How does a binder hold on to a surface that mixes greasy and charged side chains? On this LD-carboxypeptidase from Clostridium, isoleucine and leucine sit on helices beside glutamate and lysine, with a histidine and a methionine in nearby loops. A partner has to cover the nonpolar groups while leaving the polar ones something to pair with. Here that partner is a 116-residue nanobody. Every structure and binding outcome below comes from computation, and none from measurement.

The target sequence is: MELLKHGDSVGIVACSNGLDKKSNIIMKELEETLSILGFQTIFSNNLYRTKSIFNGSNKEKAEILMDFFNNPDIKAIFDVSGGDLANGILDYLDFEIIKKNPKLFFGYSDLTVILNAIYAKTGMKTCLYQIRNIVDENKDIQINNFKNTFINMKTNKEYNEITTVENKNLS

The starting nanobody is: EVQLQASGGGLVQAGGSLRLSCAASRSSEEIEIMGWYRQAPGKQRELVASINIDGSAAYPDSVKGRFAISRDNAENTVYLQMNSLKPEDTAVYYCNTFTSRVRIFWGQGTQVTVSS

Folding the sequences together gives this model.
């Protein structure tokens, strides 16, 4: 799995429940924090709920995720959602697209169903991680952990075992 | 704590150039990433350029090819060369640092005004 490098673009998606519109403040903070770490952020156009908890149809959400996988400029994809809707997109995912375009894919909680399906069908490792943690309480610790695990390391002697591979339920 | 002093702003005609500099005070922490951001009235602050300690730089499309970031690691100073300036480049420009101890420090900002 390739590490992220300075200047890489990263994608933000919401495959489960749509975000409340007030979360726009948190998304702006996330974008700035990612830029400070050296990354450019590409938001999906359907992050926020438009009706009840929904942010589009299951087919629409799956198509956006497939577009992000197909985009060679996007080096990692972070799901920022939660809830109970993620299962509904599984039938619309094209796992051959994912298999041919492997990249870091992050999700947490409800996204576990998608993370597991991708691994089972493509062999691509996925990451149980909520990127919103880098703008939440204890963000210094969370930024340090993310940096040391997924950003290009300075020396081999600073290489750590990848603890996120064990599906730790860290919040 | 790292204190940042930005300078080099001013008024310039469209098509002109400016060079910004930002010196960081001495710190026991290594400054890994330095950056330039800008904020126009009523807009969100946005990245203009960033540079890693190894010299790797990143730019949004809006300034790529016109702006160049560089740094002097011995003096903890970052520079932004701005060429082919447009009225939409008018903003307060801020420098920042990201340190090895995961500390983020911001400068006060310097005004850049591009007249048509």
């Amino acid at each position: 799995m390739e590490l992220l490098k300075h200047g890489d673009s990263v994608g933000i998606v919401a495959c489960s429940n749509g975000l409340d519109k007030k979360s726009n403040i948190i998304m702006k903070e996330l974008e700035e924090t990612l830029s400070i770490l050296g990354f450019q952020t590409i938001f999906s156009n359907n992050l926020y709920r438009t009706k009840s908890i929904f942010n589009g149809s299951n087919k629409e959400k799956a198509e956006i995720l497939m577009d992000f996988f197909n985009n060679p400029d996007i080096k990692a994809i972070f799901d920022v959602s939660g809830g109970d809707l993620a299962n509904g997109i599984l039938d619309y995912l094209d796992f051959e697209i994912i298999k041919k375009n492997p990249k870091l894919f992050f999700g947490y909680s409800d996204l576990t169903v998608i993370l597991n399906a991708i691994y089972a069908k493509t062999g691509m490792k996925t990451c149980l991680y909520q990127i919103r943690n880098i703008v939440d309480e204890n963000k210094d610790i969370q930024i340090n952990n993310f940096k040391n695990t997924f950003i290009n390391m300075k020396t081999n002697k600073e290489y750590n075992e990848i603890t996120t591979v064990e599906n730790k339920n860290l919040s | 704590e790292v204190q940042l002093q930005a300078s080099g702003g001013g008024l310039v005609q469209a098509g002109g150039s400016l060079r910004l500099s930002c010196a960081a005070s001495r710190s026991s922490e290594e400054i890994e990433i330095m950056g330039w951001y800008r904020q126009a009235p009523g807009k969100q602050r946005e990245l203009v350029a960033s540079i890693n300690i190894d010299g790797s730089a990143a730019y949004p499309d809006s300034v790529k090819g016109r702006f160049a970031i560089s740094r002097d690691n011995a003096e903890n100073t970052v520079y932004l060369q701005m060429n082919s300036l447009k009225p939409e480049d008018t903003a307060v420009y801020y420098c920042n640092t990201f340190t090895s101890r995961v500390r983020i420090f911001w400068g006060q900002g310097t005004q850049v005004t591009v007249s048509s």

Numbering runs sequentially along each chain and follows no antibody scheme. All replacements are in the binder. Each mutant is made from, and compared with, the parent sequence, meaning the best design so far.

Q: Is E32->D, in CDR1, predicted to be harmful or helpful to the complex?

A: Very harmful. In the parent sequence, binder E32 forms a salt bridge with target K147, while the mutant cannot be placed reliably on the target. Aspartate keeps the charge but is one methylene shorter, so reach may matter here. The glutamate stays.

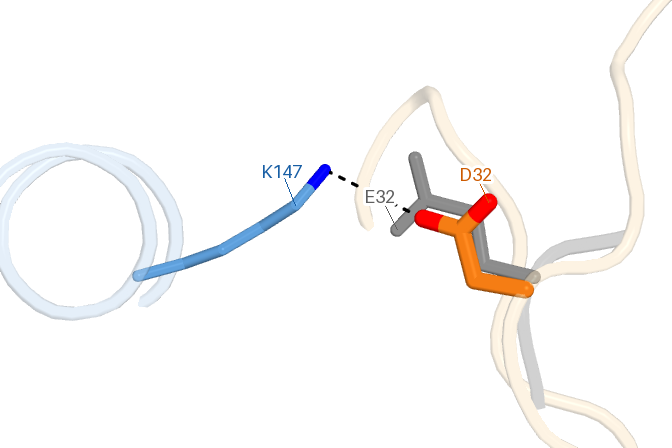
E32->D near target K147, with the old side chain in gray, the new one in orange and the target's residues in blue. These views use one predicted model apiece and draw its polar contacts as dashes; some don't hold up in repeat predictions, and the text doesn't count them.

Q: Would S50->G/S100->D make the binder better?

A: Probably not; it looks far worse, with no dependable docked structure, and is set aside. S50 in CDR2 hydrogen-bonds to target H6, and S100 in CDR3 only grazes target K147. Glycine removes the bonding hydroxyl, a plausible cost, but the new aspartate could also be responsible.

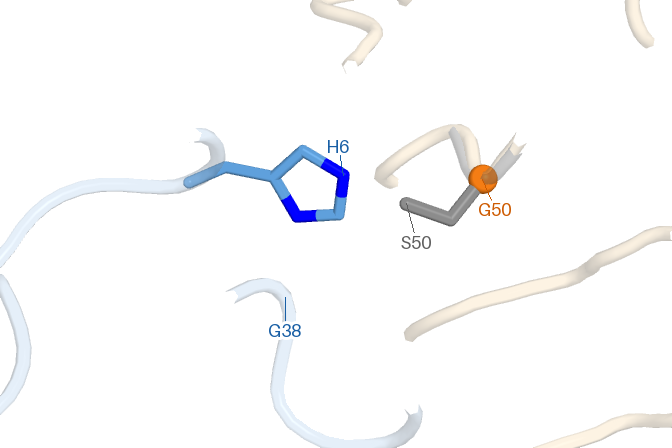
S50->G near target H6 and G38, with the mutant laid onto the earlier design's pose.

Q: Would you keep the CDR2 mutant A57->T or drop it?

A: Keep it; predicted binding improves. The alanine brushes target H6, and the threonine brushes both H6 and G7, which is too little change to explain the gain. T57 enters the parent sequence.

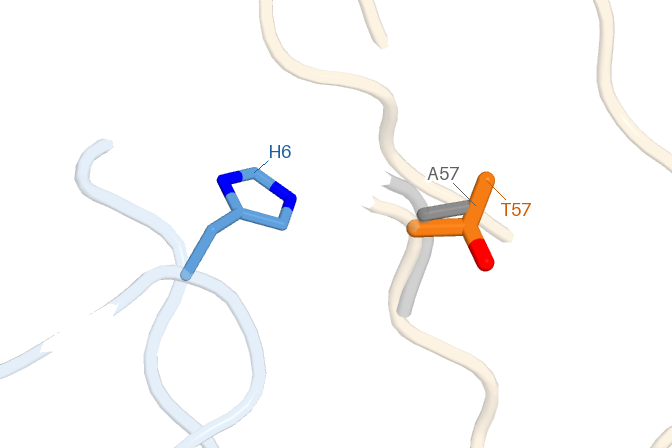
A57->T near target H6.

Q: Give a verdict on I33->V/T57->I: is modelled binding tighter, looser or the same?

A: Much looser, so neither is kept. I33 in CDR1 nestles against target H6, L37 and M153. The mutant docks differently, with V33 against target I42 and I57 making no lasting contact. The smaller valine may underfill the original spot, though the two replacements cannot be judged separately.

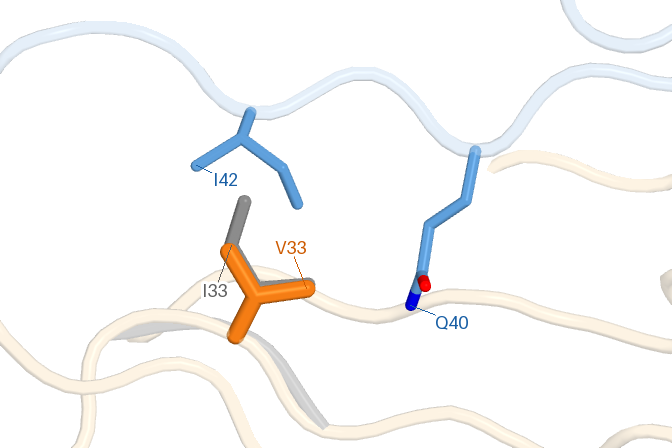
I33->V with target Q40 and I42, the old binder laid onto the new pose.

Q: Should we expect N96->H/F98->L, both in CDR3, to harm or help?

A: To harm, severely. H96 presses on target I36, which the asparagine only skimmed, and framework Y37 gains packing there too. But where F98 lay against target I36, L37, I143 and K147, leucine makes only glancing contact. Binder L47, S56 and V102 also lose their packing on target S35, H6 and D140, respectively. The interface seems to loosen widely, through either replacement or both, and the parent sequence stands.

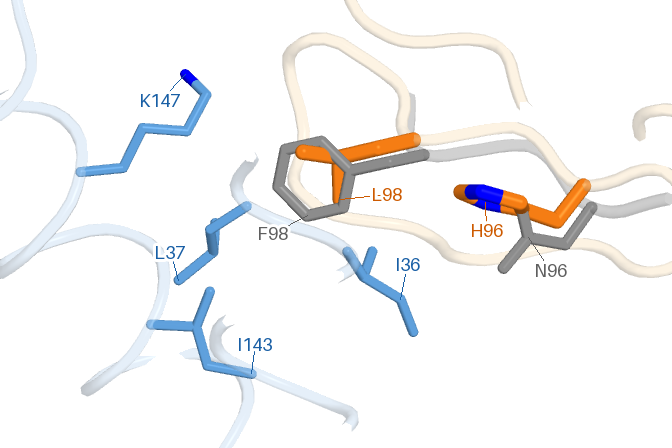
N96->H/F98->L with target I36, L37, I143 and K147.

Q: Would I33->M/N52->Y improve the binder?

A: Probably not; it looks much worse and is discarded. Both I33 and CDR2's N52 rest on target H6 in the parent sequence, and the mutant finds no convincing placement. A longer methionine and a bulky tyrosine might crowd that histidine.

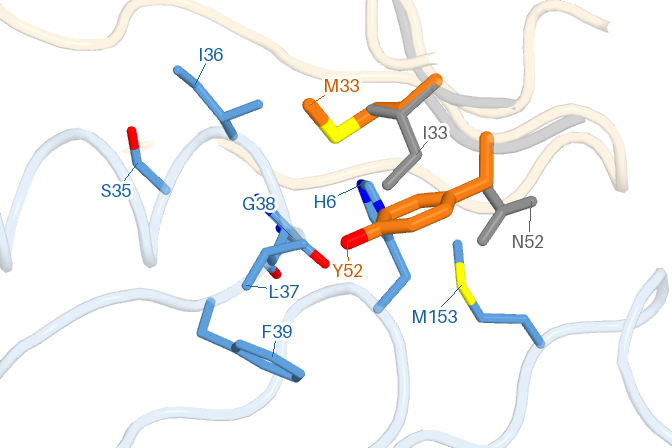
I33->M/N52->Y laid onto the earlier design's pose, with target residues including H6, L37 and M153.

Q: Keep or drop I33->L on its own?

A: Drop it; predicted binding suffers badly, and no trustworthy pose emerges. Leucine matches isoleucine in size and greasiness but branches one carbon farther out. That suggests the space among target H6, L37 and M153 selects for exact shape.

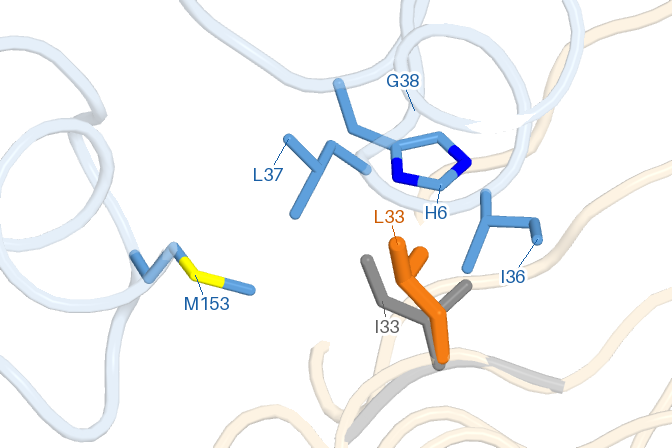
I33->L laid onto the earlier design's pose, with target residues including H6, L37 and M153.

Q: What is the predicted verdict on S56->N/F98->Y: tighter, looser or the same?

A: Far looser, and the mutant is dropped. N56 in CDR2 still meets target H6, and Y98 meets the same target I36, L37, I143 and K147 as the phenylalanine, so the contacts do not explain the loss. One possibility is that tyrosine's hydroxyl is costly to bury on a largely nonpolar patch.

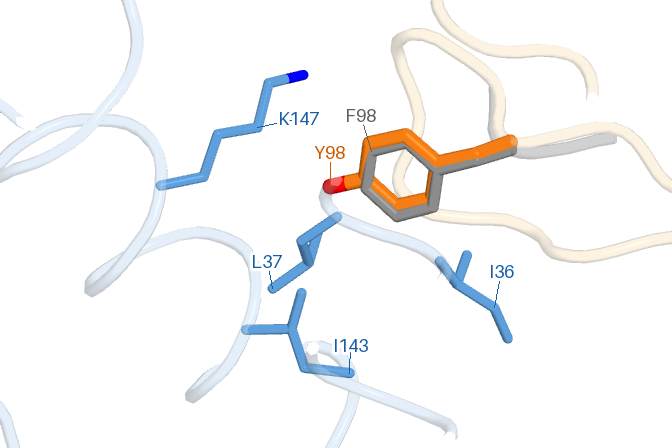
F98->Y with target I36, L37, I143 and K147.

Q: Is A58->Y, in CDR2, harmful or helpful to the modelled complex?

A: Harmful. The alanine lightly touches target H6, G7 and G38, and the tyrosine settles against target G7 and Q40. Meanwhile binder S56 loses its packing on target H6, and V102 on target D140. The large ring may make its contacts at the expense of the fit elsewhere. A58 remains in the parent sequence.

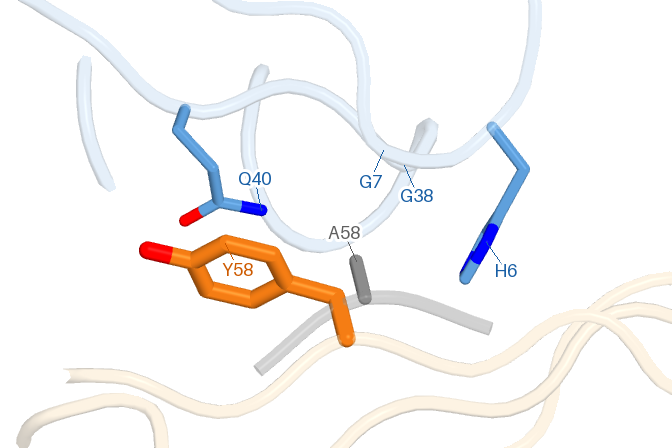
A58->Y with target H6, G7, G38 and Q40.

Q: Would F98->L/R101->K, both in CDR3, make a better binder?

A: Probably, yes, and both are carried forward. The contacts offer no clear reason: L98 retains firm packing only on target I36, binder V102 loses target D140, and neither arginine nor lysine at 101 holds a steady contact. Neither replacement can take the credit alone. Still, the aromatic ring appears dispensable, and the earlier loss with N96->H/F98->L may owe more to the histidine.

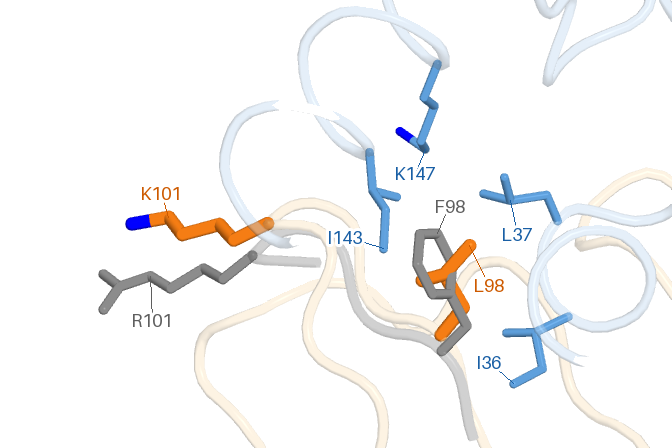
F98->L/R101->K with target I36, L37, I143 and K147.

Q: Would you keep or drop I33->Q/Y59->Q?

A: Drop it; expected binding falls sharply, and no credible complex forms in the prediction. Y59 in CDR2 only brushes target Q40, whereas I33 sits against target H6, L37 and M153. A polar amide in that greasy spot is the likelier culprit, although it is not tested alone.

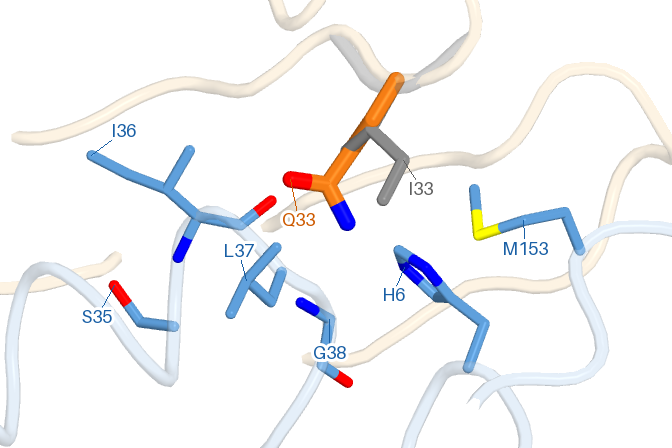
I33->Q laid onto the earlier design's pose, with target residues including H6, L37 and M153.

Q: Give a verdict on E32->D in the current parent sequence: tighter, looser or the same?

A: Looser, by prediction, so the glutamate stays. This time the aspartate keeps the salt bridge with target K147, and binder S56 gains a backbone hydrogen bond with target H6. What disappears is the packing that binder E32 now makes on target M153. Length again seems to count alongside charge.

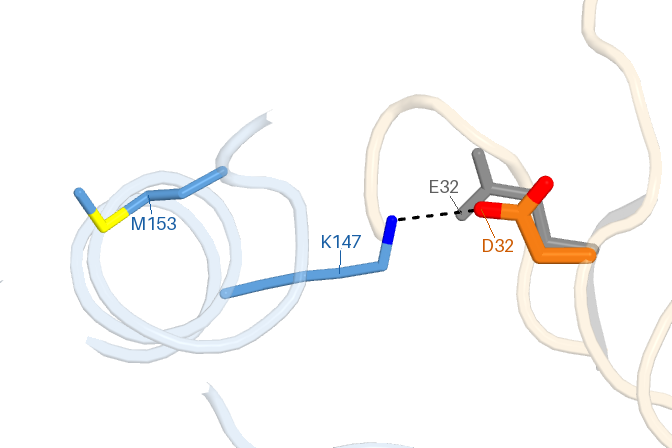
E32->D with target K147 and M153.

Q: Is T57->L expected to harm or help?

A: Neither; it is roughly neutral, and T57 is retained. Both side chains just skim target H6 and G7, so the extra nonpolar bulk apparently finds little to cover.

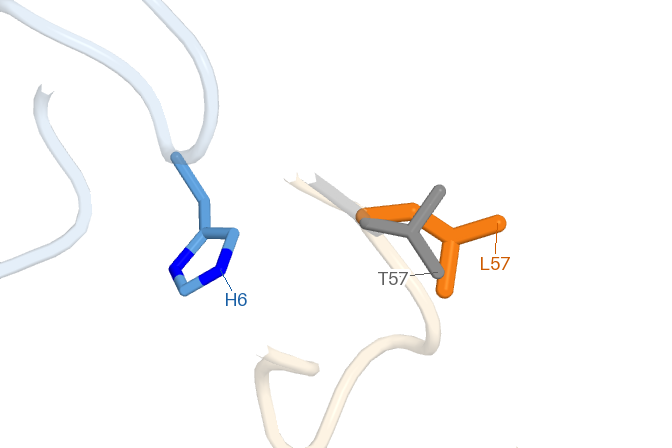
T57->L near target H6.

Q: Would E32->F make the binder better?

A: Probably not; it looks far worse and is left behind. The ring lies against target M153 and K154, and the binder gains contacts elsewhere: S56 with target H6, L98 with target L37 and V102 with target K147. But the salt bridge to K147 is gone, and added packing does not seem to compensate.

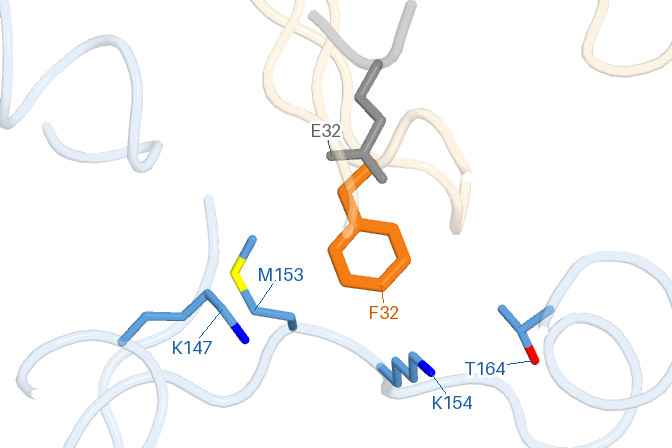
E32->F with target K147, M153, K154 and T164.

Q: Keep or drop A58->L/V102->G?

A: Keep it; computed binding improves. L58 fits against target G7 and Q40, as the tyrosine did, but with a smaller, more flexible side chain. In CDR3, glycine trades valine's packing on target I143 and N144 for light contact. Binder Y37 gains packing on target I36, L98 regains target L37, and S100 forms a backbone hydrogen bond with target K147. Glycine may let the loop settle, though the replacements are not separated.

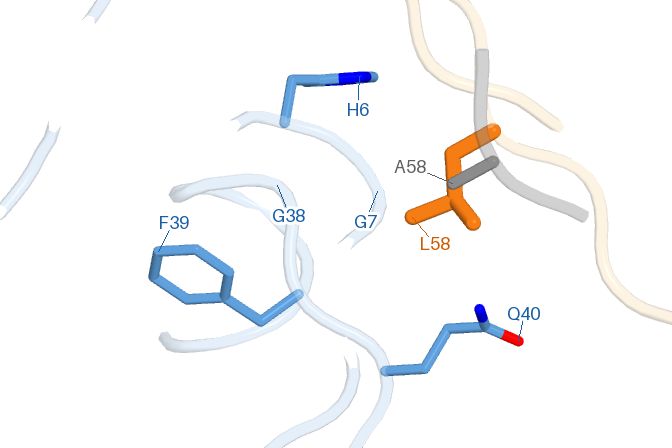
A58->L with target H6, G7, G38, F39 and Q40.

That mutant is the best design overall. It carries A57->T/A58->L/F98->L/R101->K/V102->G and is predicted to bind far better than the start, with a confidently modelled interface.

Its sequence is: EVQLQASGGGLVQAGGSLRLSCAASRSSEEIEIMGWYRQAPGKQRELVASINIDGSTLYPDSVKGRFAISRDNAENTVYLQMNSLKPEDTAVYYCNTLTSKGRIFWGQGTQVTVSS

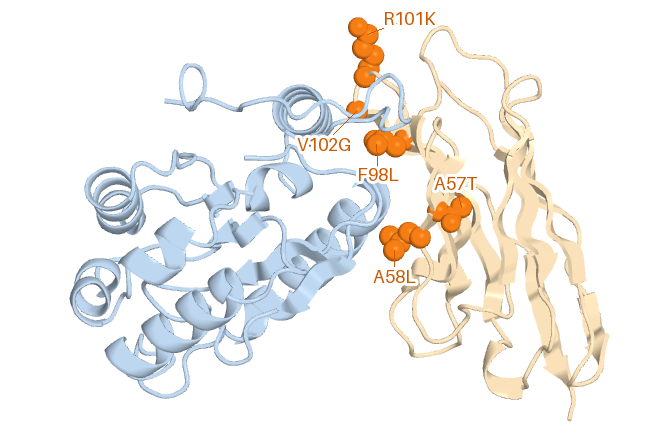
The whole final complex, with the target in pale blue, the binder in pale orange and side chains that differ from the start as orange spheres.

So what does this target want? The predictions favor glutamate at binder position 32, charged to pair with target K147 and long enough to touch M153, and isoleucine at 33, fitted among target H6, L37 and M153. They favor nonpolar cover for target I36 and L37, supplied by binder L98, with I104 and W106 adding to it at I36. At the margins, the best design has threonine at 57, leucine at 58 and glycine at 102.

Polar contacts surround this core: binder S50 hydrogen-bonds to target H6, N52 to the backbone of target M153, and D54 to target T155. The framework contributes too, with Y37 bonding to target S35 and I36, and R45 pairing with the target's own E32, although neither position is varied.

The predictions argue against shortening or neutralizing binder E32, reshaping I33 even conservatively, and placing tyrosine at 58. Glycine at 50, tyrosine at 52 or 98 and histidine at 96 are suspect, but each appears only alongside another replacement. More contacts alone do not mean better predicted binding.